Engineer: The target is a four helix bundle protein from a Candidatus Saccharibacteria bacterium.

Target sequence: MGIESNQPAKSYRDLTTWQSARVLCLTVYQLTADFPAQEQFGLISQMRRAAVSTPSNIAEGFGRQTAKEKQQFYHHALGSLFELETQADIAAELAFIPDSRLAELVQEIESCRRKLLALIKANQRNFPNRKSLIPNR

Starting minibinder: SRIEEIIRQFDTYEDLLNYIGRLEDSGEAGSDEAFEAVVTAAEEGEDDLDELYDQLVRIFEAA

Co-folded model of the target and the binder:
Amino acid sequence: MGIESNQPAKSYRDLTTWQSARVLCLTVYQLTADFPAQEQFGLISQMRRAAVSTPSNIAEGFGRQTAKEKQQFYHHALGSLFELETQADIAAELAFIPDSRLAELVQEIESCRRKLLALIKANQRNFPNRKSLIPNR
Amino acid sequence: SRIEEIIRQFDTYEDLLNYIGRLEDSGEAGSDEAFEAVVTAAEEGEDDLDELYDQLVRIFEAA
Repeated sequence: MGIESNQPAKSYRDLTTWQSARVLCLTVYQLTADFPAQEQFGLISQMRRAAVSTPSNIAEGFGRQTAKEKQQFYHHALGSLFELETQADIAAELAFIPDSRLAELVQEIESCRRKLLALIKANQRNFPNRKSLIPNR
Repeated sequence: SRIEEIIRQFDTYEDLLNYIGRLEDSGEAGSDEAFEAVVTAAEEGEDDLDELYDQLVRIFEAA
């Protein structure tokens, strides 16, 4: 899947939204590995669950056939992403996340959210009718 | 340009946005503005693809 490709996504793995969610999930696992041990069943567990849920629901939505079904899963992914964002804010205020890594995490959340919101909006709207040929400009 | 030819070939906003997202991730200049233009078109229900494609071409040419 390169910039010269004009083919539709064949797998959820071809979706940049999923790819961003995957990267975010890995970052969350790396960062939470260094959280205080007493958070094992607190923020560590909660953040990892939300982080995994995000790409999982994107993949599930990709596999659904109707726009309505896709919307259900994409909105669940968005909900998980908002939950994770809140948890990241809390972890940052508690100084569980090194300052050197916080900007990276924030940027990855923002990138994933932007792409996911765009995917939701795109799925809600029919592309204009293409019965006639699109003229060369 | 190759990008300008490719963007005209997609049949859905999802596929067009995914292509532009790949361009943005690869560092292609103008991709962030192009991405937002397509999102806006989808939100507003733009029916004139010619206007959208012209806008995208201008964005990539200016980049």

Analyst: Every structure and outcome here is a prediction, and none rests on a binding measurement.

Engineer: The first trial edits the binder with Glu14→Pro and Val39→Thr. Glu14 lies against target Leu119 and Ala122, and Val39 against target Ala118. What happens?

Analyst: The pair gives a predicted gain and becomes the template, the best design so far, on which further edits are made. Pro14 keeps only target Ala122, Thr39 adds target Lys121, and binder Ala42 meets target Ala122. Removing a charge from a nonpolar patch may help, though neither edit is isolated.

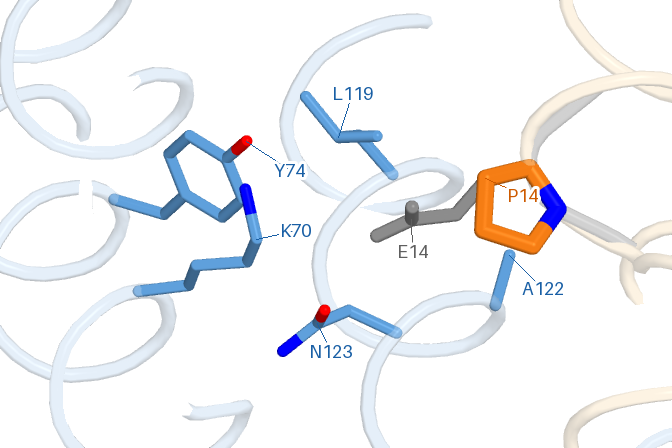
Glu14→Pro near target Leu119 and Ala122, with the old side chain gray, the new one orange and target residues blue. Dashes in these pictures mark polar contacts in a single prediction; the text counts only contacts that most of the models share.

Engineer: What about Leu17→Ile with Tyr19→Ala? Leu17 touches target Ala118, while Tyr19 rests on target Ile3 and hydrogen bonds to its backbone.

Analyst: This scores below the template. Ile17 adds target Ala122, but Ala19 has no lasting contact, and binder Ile6 and Gln9 lose packing along target residues 4 to 6. A looser hold on that loop is the likely cost.

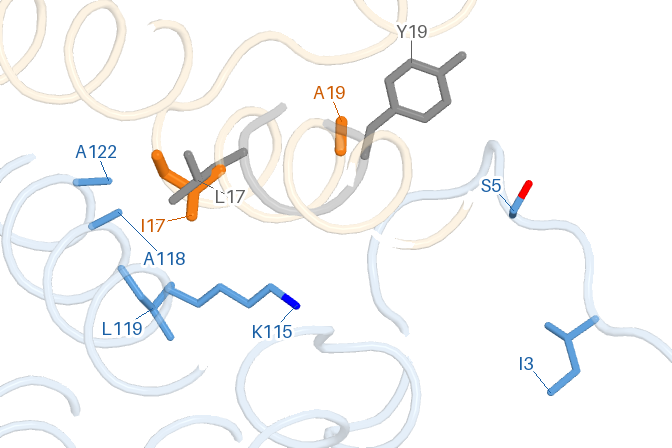
Leu17→Ile and Tyr19→Ala with target Ile3, Ala118 and Ala122.

Engineer: And Leu17→Ile with Arg22→Lys, where the arginine touches target Met1 and Thr16?

Analyst: Predicted affinity decreases. Ile17 again spans target Ala118 and Ala122, but Lys22 retains only target Thr16, and binder Glu43 loses its backbone hydrogen bond to target Arg125. Those losses may matter, though isoleucine, shared with the previous trial, could also be responsible.

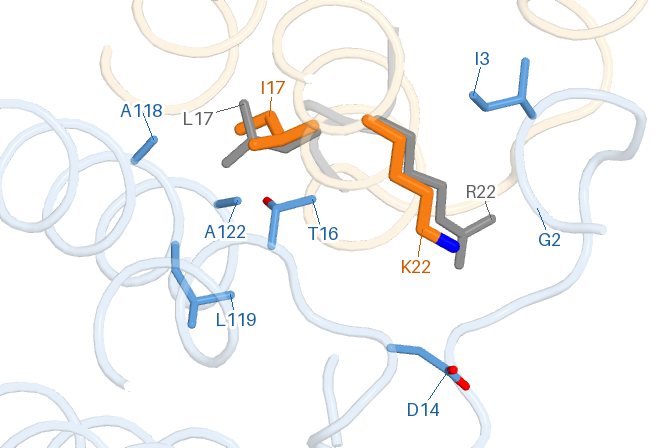
Arg22→Lys and Leu17→Ile with target Thr16, Ala118 and Ala122.

Engineer: Binder Gly21 only grazes target Thr16. What does Gly21→Ser do?

Analyst: It is predicted to be advantageous and joins the template. Ser21 sits against target Thr16 and hydrogen bonds to it. Elsewhere, the binder backbone gains a hydrogen bond to target Arg130 and loses one to Arg114. This lone edit earns the credit, probably because a small hydroxyl side chain fills a gap beside a polar partner.

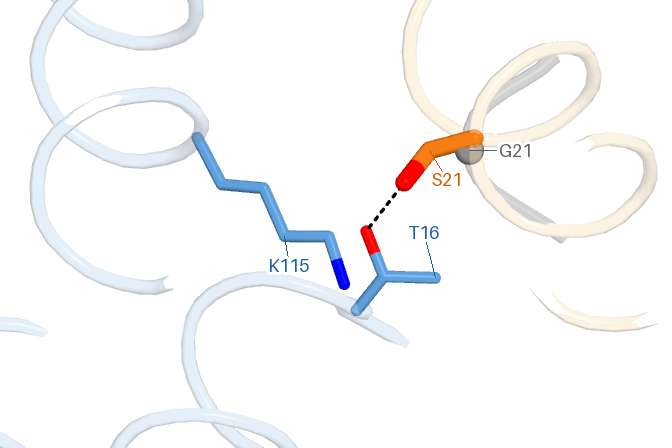
Gly21→Ser beside target Thr16 and Lys115.

Engineer: Next come Gln9→Glu, Leu17→Tyr, Glu44→Tyr and Tyr53→Phe. Gln9 hydrogen bonds to target Asn6, Leu17 touches target Ala118, Glu44 has no stable partner, and Tyr53 brushes target Phe127 and Arg130.

Analyst: The predicted effect is negative. Glu9 keeps its bond, Tyr44 skims target Arg125, and Phe53 meets target Phe127. Tyr17 hydrogen bonds to target Thr17 and the Lys115 backbone, yet binder Tyr13 and Ala42 each lose a contact. The larger ring at 17 may push neighbouring surfaces apart.

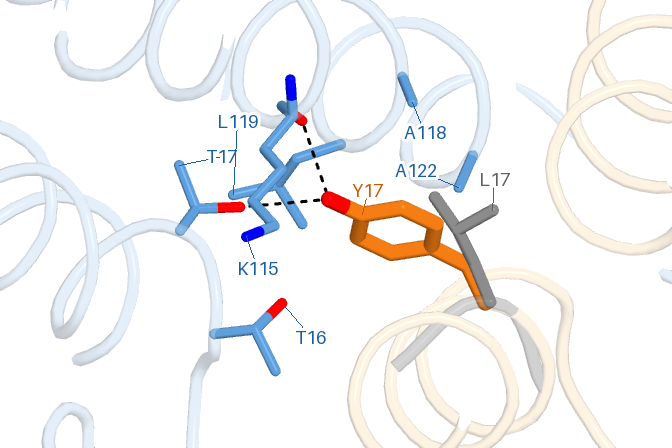
Leu17→Tyr among target Thr17, Lys115, Ala118 and Leu119.

Engineer: How about Pro14→Ile, Tyr19→Leu, Arg22→His and Gly45→Asp? The old residues touch target Ala122, Ile3, Thr16 and, faintly, Arg125, respectively.

Analyst: That is a large predicted loss. The binder can no longer be placed reliably on the target, so there are no contacts to show which edit is responsible.

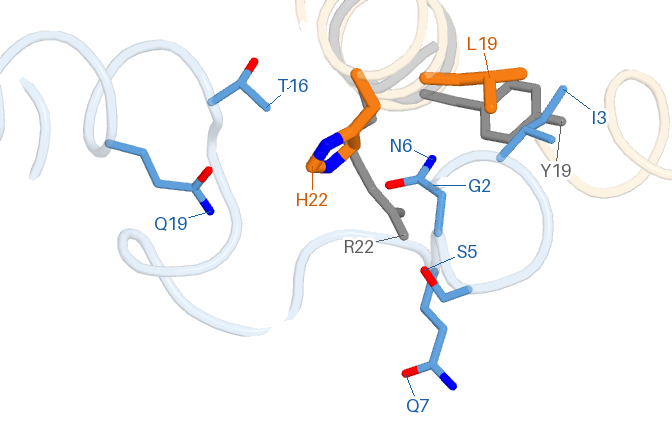
Arg22→His and Tyr19→Leu with target Ile3, Ser5 and Thr16.

Engineer: Consider Asp32→Ser and Leu49→Ile. Asp32 hardly reaches target Arg114, and Leu49 lies on target Phe127 and Pro128.

Analyst: Predicted affinity increases, and both edits are carried forward. The new residues keep the same partners, while backbone hydrogen bonds from binder Arg8 and Phe10 to target Arg130 disappear. The contacts do not explain this gain.

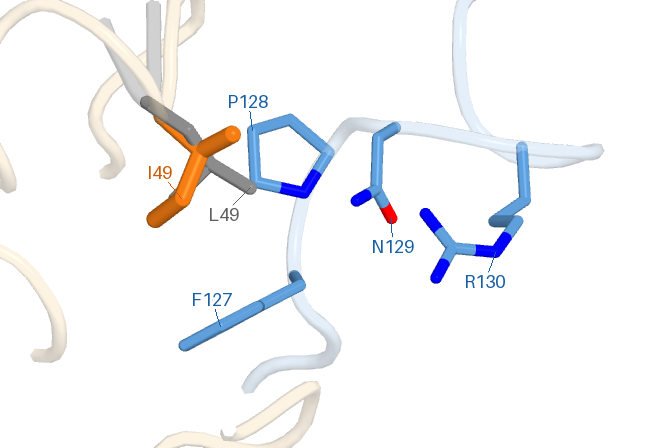
Leu49→Ile beside target Phe127, Pro128 and Arg130.

Engineer: What of Leu17→Val with Glu43→Asp? Leu17 touches target Ala118, while Glu43 forms a salt bridge with target Lys121 and bonds through its backbone to target Arg125.

Analyst: The pair is predicted to be tolerated, scoring about level with the template, which stays. Val17 trades target Ala118 for Ala122, Asp43 preserves the glutamate's interactions, and binder Asp15 gains a bond to the backbone of target Ala9. A smaller nonpolar residue seems acceptable at 17.

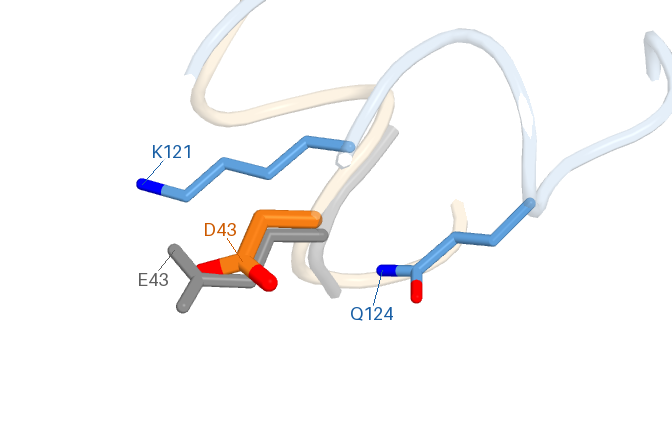
Glu43→Asp near target Lys121 and Gln124.

Engineer: And Ser32→Trp with Ala41→Glu? Ser32 just brushes target Arg114, and Ala41 has no steady partner.

Analyst: The design scores far below the template. Trp32 leans on target Arg114, and binder Glu41, Gly45 and Asp47 engage target Arg125. However, binder Glu43 loses its bond to that arginine, and binder Arg2 its bond to target Glu4. The new contacts may reflect a distorted fit around the arginine.

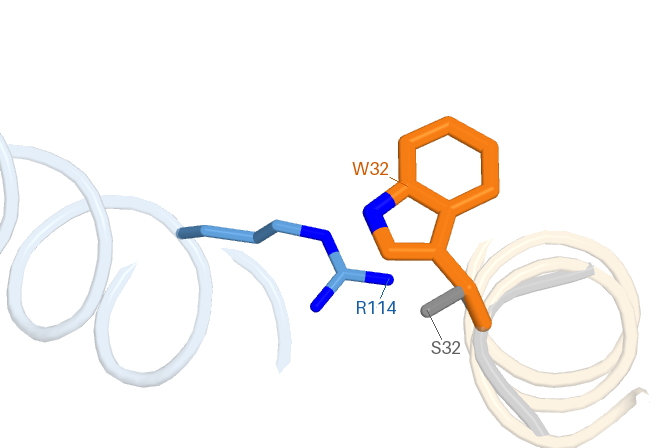
Ser32→Trp beside target Arg114.

Engineer: Take Thr12→Met and Asn18→Phe. Thr12 grazes target Phe127. Asn18 touches target Leu15 and hydrogen bonds to the target's Asp14 backbone and to both backbone and side chain of its Thr16.

Analyst: This is predicted to be severely damaging, and no dependable bound arrangement emerges. A phenyl ring cannot supply the amide's hydrogen bonds, which makes Phe18 the likelier cause, although Met12 is not cleared.

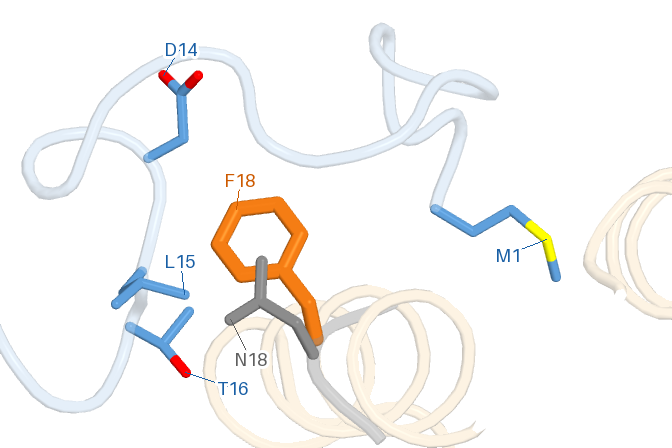
Asn18→Phe with target Asp14, Leu15 and Thr16.

Engineer: What follows from Glu24→Leu and Phe35→Ile? Glu24 pairs with target Arg114, and Phe35 covers target Arg114, Lys115 and Ala118.

Analyst: A predicted loss follows. Leu24 has no lasting contact, Ile35 scarcely reaches target Ala118, and binder Asp or Glu partners no longer bridge to target Arg114, since Glu36 also lets go. This basic patch probably favors acidic partners and a broad ring across its side chains.

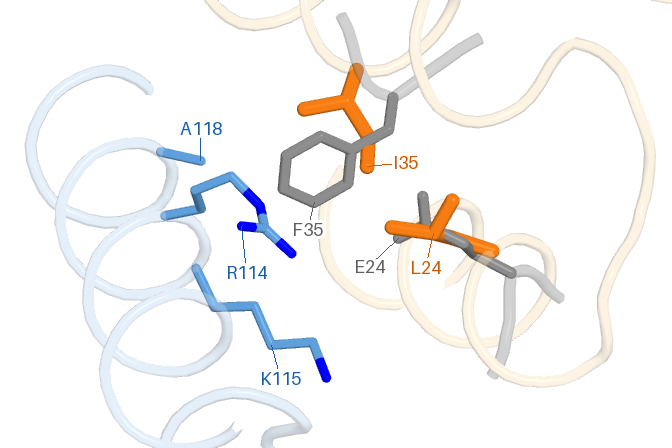
Phe35→Ile and Glu24→Leu facing target Arg114, Lys115 and Ala118.

Engineer: How does Glu43→Asp fare alone, given the glutamate's links to target Lys121 and Arg125?

Analyst: Predicted affinity is essentially unchanged, and the template keeps Glu43. Aspartate makes the same salt bridge and backbone bond, suggesting that either length of acid can serve here.

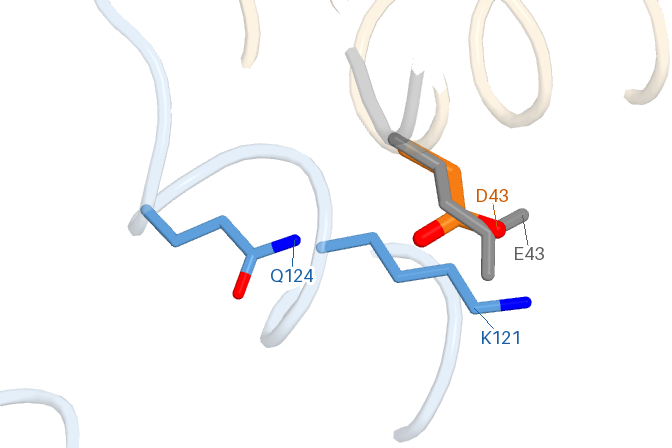
Glu43→Asp with target Lys121 and Gln124.

Engineer: Now Ile3→Leu, Gln9→Ser, Glu36→Asp and Glu46→Tyr. Binder Ile3 has no stable target contact, Gln9 bonds to target Asn6, Glu36 pairs with target Arg114, and Glu46 skims target Pro128.

Analyst: The predicted effect is positive, and all four enter the template. Ser9 bonds to target Asn6 through both side chain and backbone, while the other three behave like their predecessors. Binder Arg8 and Ile49 engage target Arg130, and binder Arg22 reaches target Ile3. A closer fit to both target loops may explain it, but no single edit can be credited.

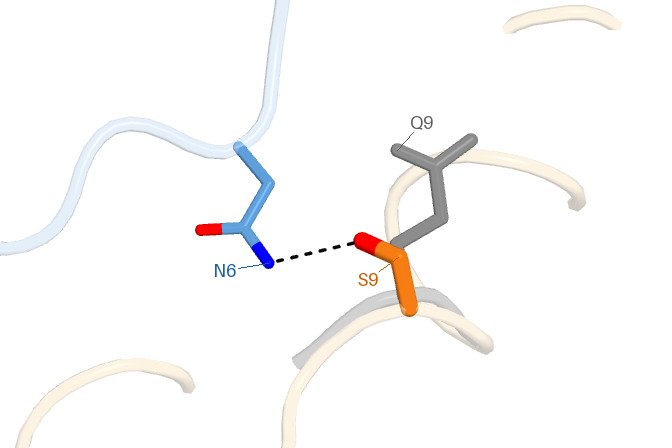
Gln9→Ser beside target Asn6.

Engineer: What about Arg8→Glu and Asp36→Trp? The Arg8 backbone bonds to target Arg130, and Asp36 forms a salt bridge with target Arg114.

Analyst: Predicted affinity decreases sharply. Glu8 only grazes target Arg130, Trp36 finds no steady partner, and binder Arg2 loses its bond to target Glu4. Both acids tried at 36 can pair with the arginine, so removing the charge plausibly contributes.

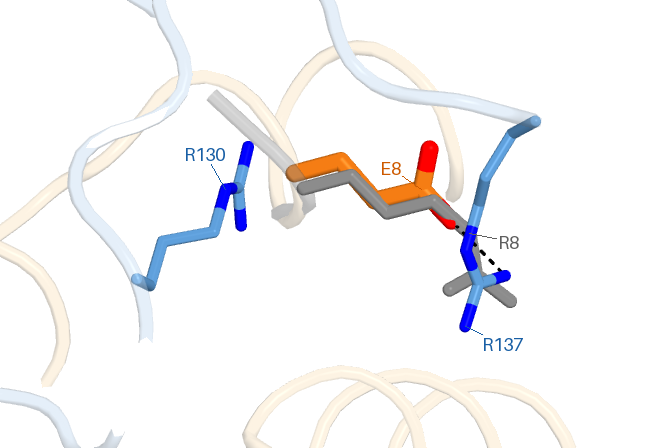
Arg8→Glu near target Arg130 and Arg137.

Engineer: Suppose the edits are Ile6→Gln, Pro14→Trp, Arg22→Phe and Asp50→Glu. Ile6 touches target Glu4 and Ser5, Pro14 target Ala122, and Arg22 target Ile3 and Thr16, while Asp50 brushes target Ser132.

Analyst: Together they bring a large predicted loss. Trp14 reaches target Ala9, Leu15, Phe62, Leu119 and Ala122. Gln6 shifts to target Asn6, Phe22 to target Ser5, and Glu50 has no stable contact. Binder Arg2, Arg8 and Ser9 each lose a hydrogen bond, so the tryptophan may wedge in at the expense of the loop contacts, though the other edits could contribute.

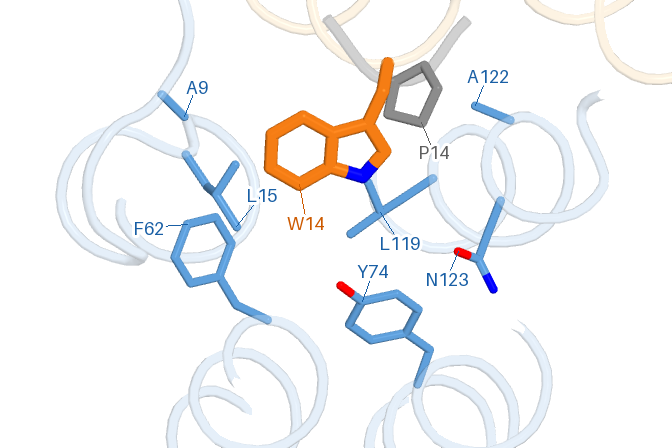
Pro14→Trp among target Ala9, Leu15, Phe62, Leu119 and Ala122.

Engineer: And Ser21→Glu with Thr39→Met? Ser21 hydrogen bonds to target Thr16, and Thr39 rests on target Ala118.

Analyst: The predicted effect is strongly negative. Both keep their partners, with Glu21 adding target Lys115 and Met39 target Lys121. Yet binder Arg22 loses target Ile3, Phe35 loses target Lys115, and Asp36 loses its salt bridge. The longer side chains probably crowd a close fit.

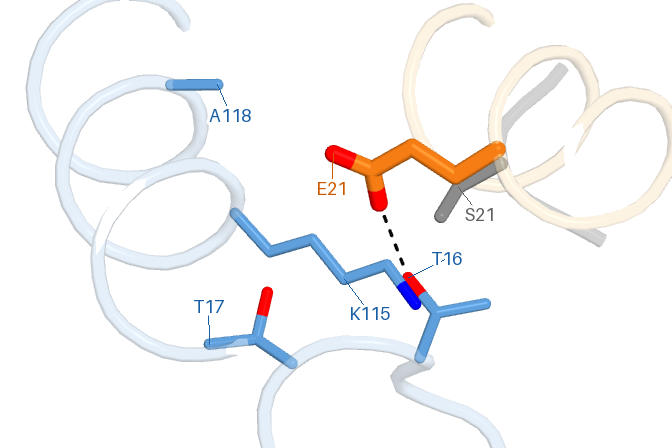
Ser21→Glu beside target Thr16 and Lys115.

Engineer: What does Ala41→Tyr do, where the alanine lightly touches target Arg125?

Analyst: It scores below the template. Tyr41 makes no lasting target contact, and binder Ala42 comes away from target Ala122. The added bulk may shift this end of the binder helix.

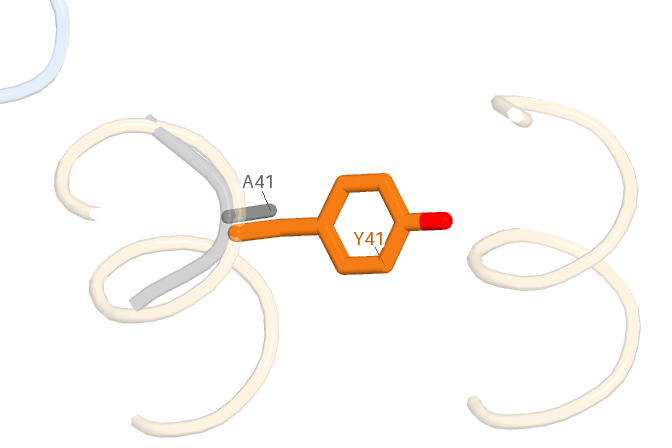
Ala41→Tyr, with no target residue near enough to be drawn.

Engineer: Which design is best overall?

Analyst: It is the template carrying Ile3→Leu, Gln9→Ser, Glu14→Pro, Gly21→Ser, Asp32→Ser, Glu36→Asp, Val39→Thr, Glu46→Tyr and Leu49→Ile. It scores far above the start, with a confidently predicted interface.

Final sequence: SRLEEIIRSFDTYPDLLNYISRLEDSGEAGSSEAFDAVTTAAEEGYDDIDELYDQLVRIFEAA

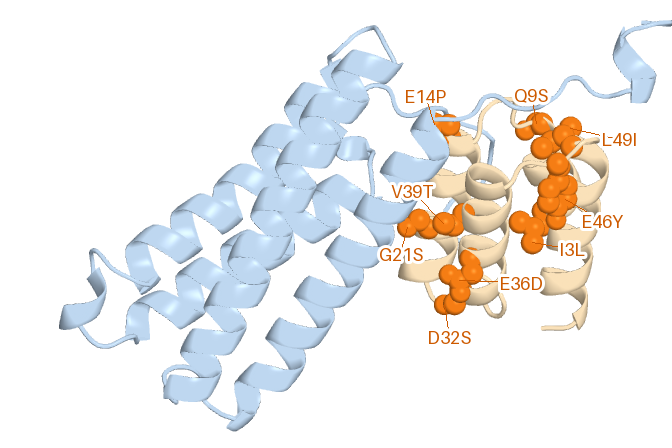
The final complex, with the target pale blue, the binder pale orange and side chains that differ from the start as orange spheres.

Engineer: What does this target want from a binder?

Analyst: The predictions favor compact side chains against target Ala118 and Ala122, such as binder Pro14, Leu17, Thr39 and Ala42, flanked by the rings of Tyr13 and Phe35. They favor acids opposite the basic residues: binder positions 24 and 36 for target Arg114, 25 for Lys115, and either Glu or Asp at 43 for Lys121.

Small hydrogen bonding residues suit the polar sites, with binder Asn18 and Ser21 at target Thr16 and binder Ser9 at target Asn6. Of these, only Ser21 has a gain isolated by a single edit. Binder Tyr19 and Arg22 cover target Ile3, while binder Ile49 and Tyr53 cover target Phe127 and Arg130.

The predictions disfavor designs with bulky replacements at binder positions 14, 18, 21, 39 or 41, or without the acids facing target Arg114, though most of that evidence comes from combined edits. Extra contacts from a larger side chain tend to score poorly when established hydrogen bonds and salt bridges are lost alongside them.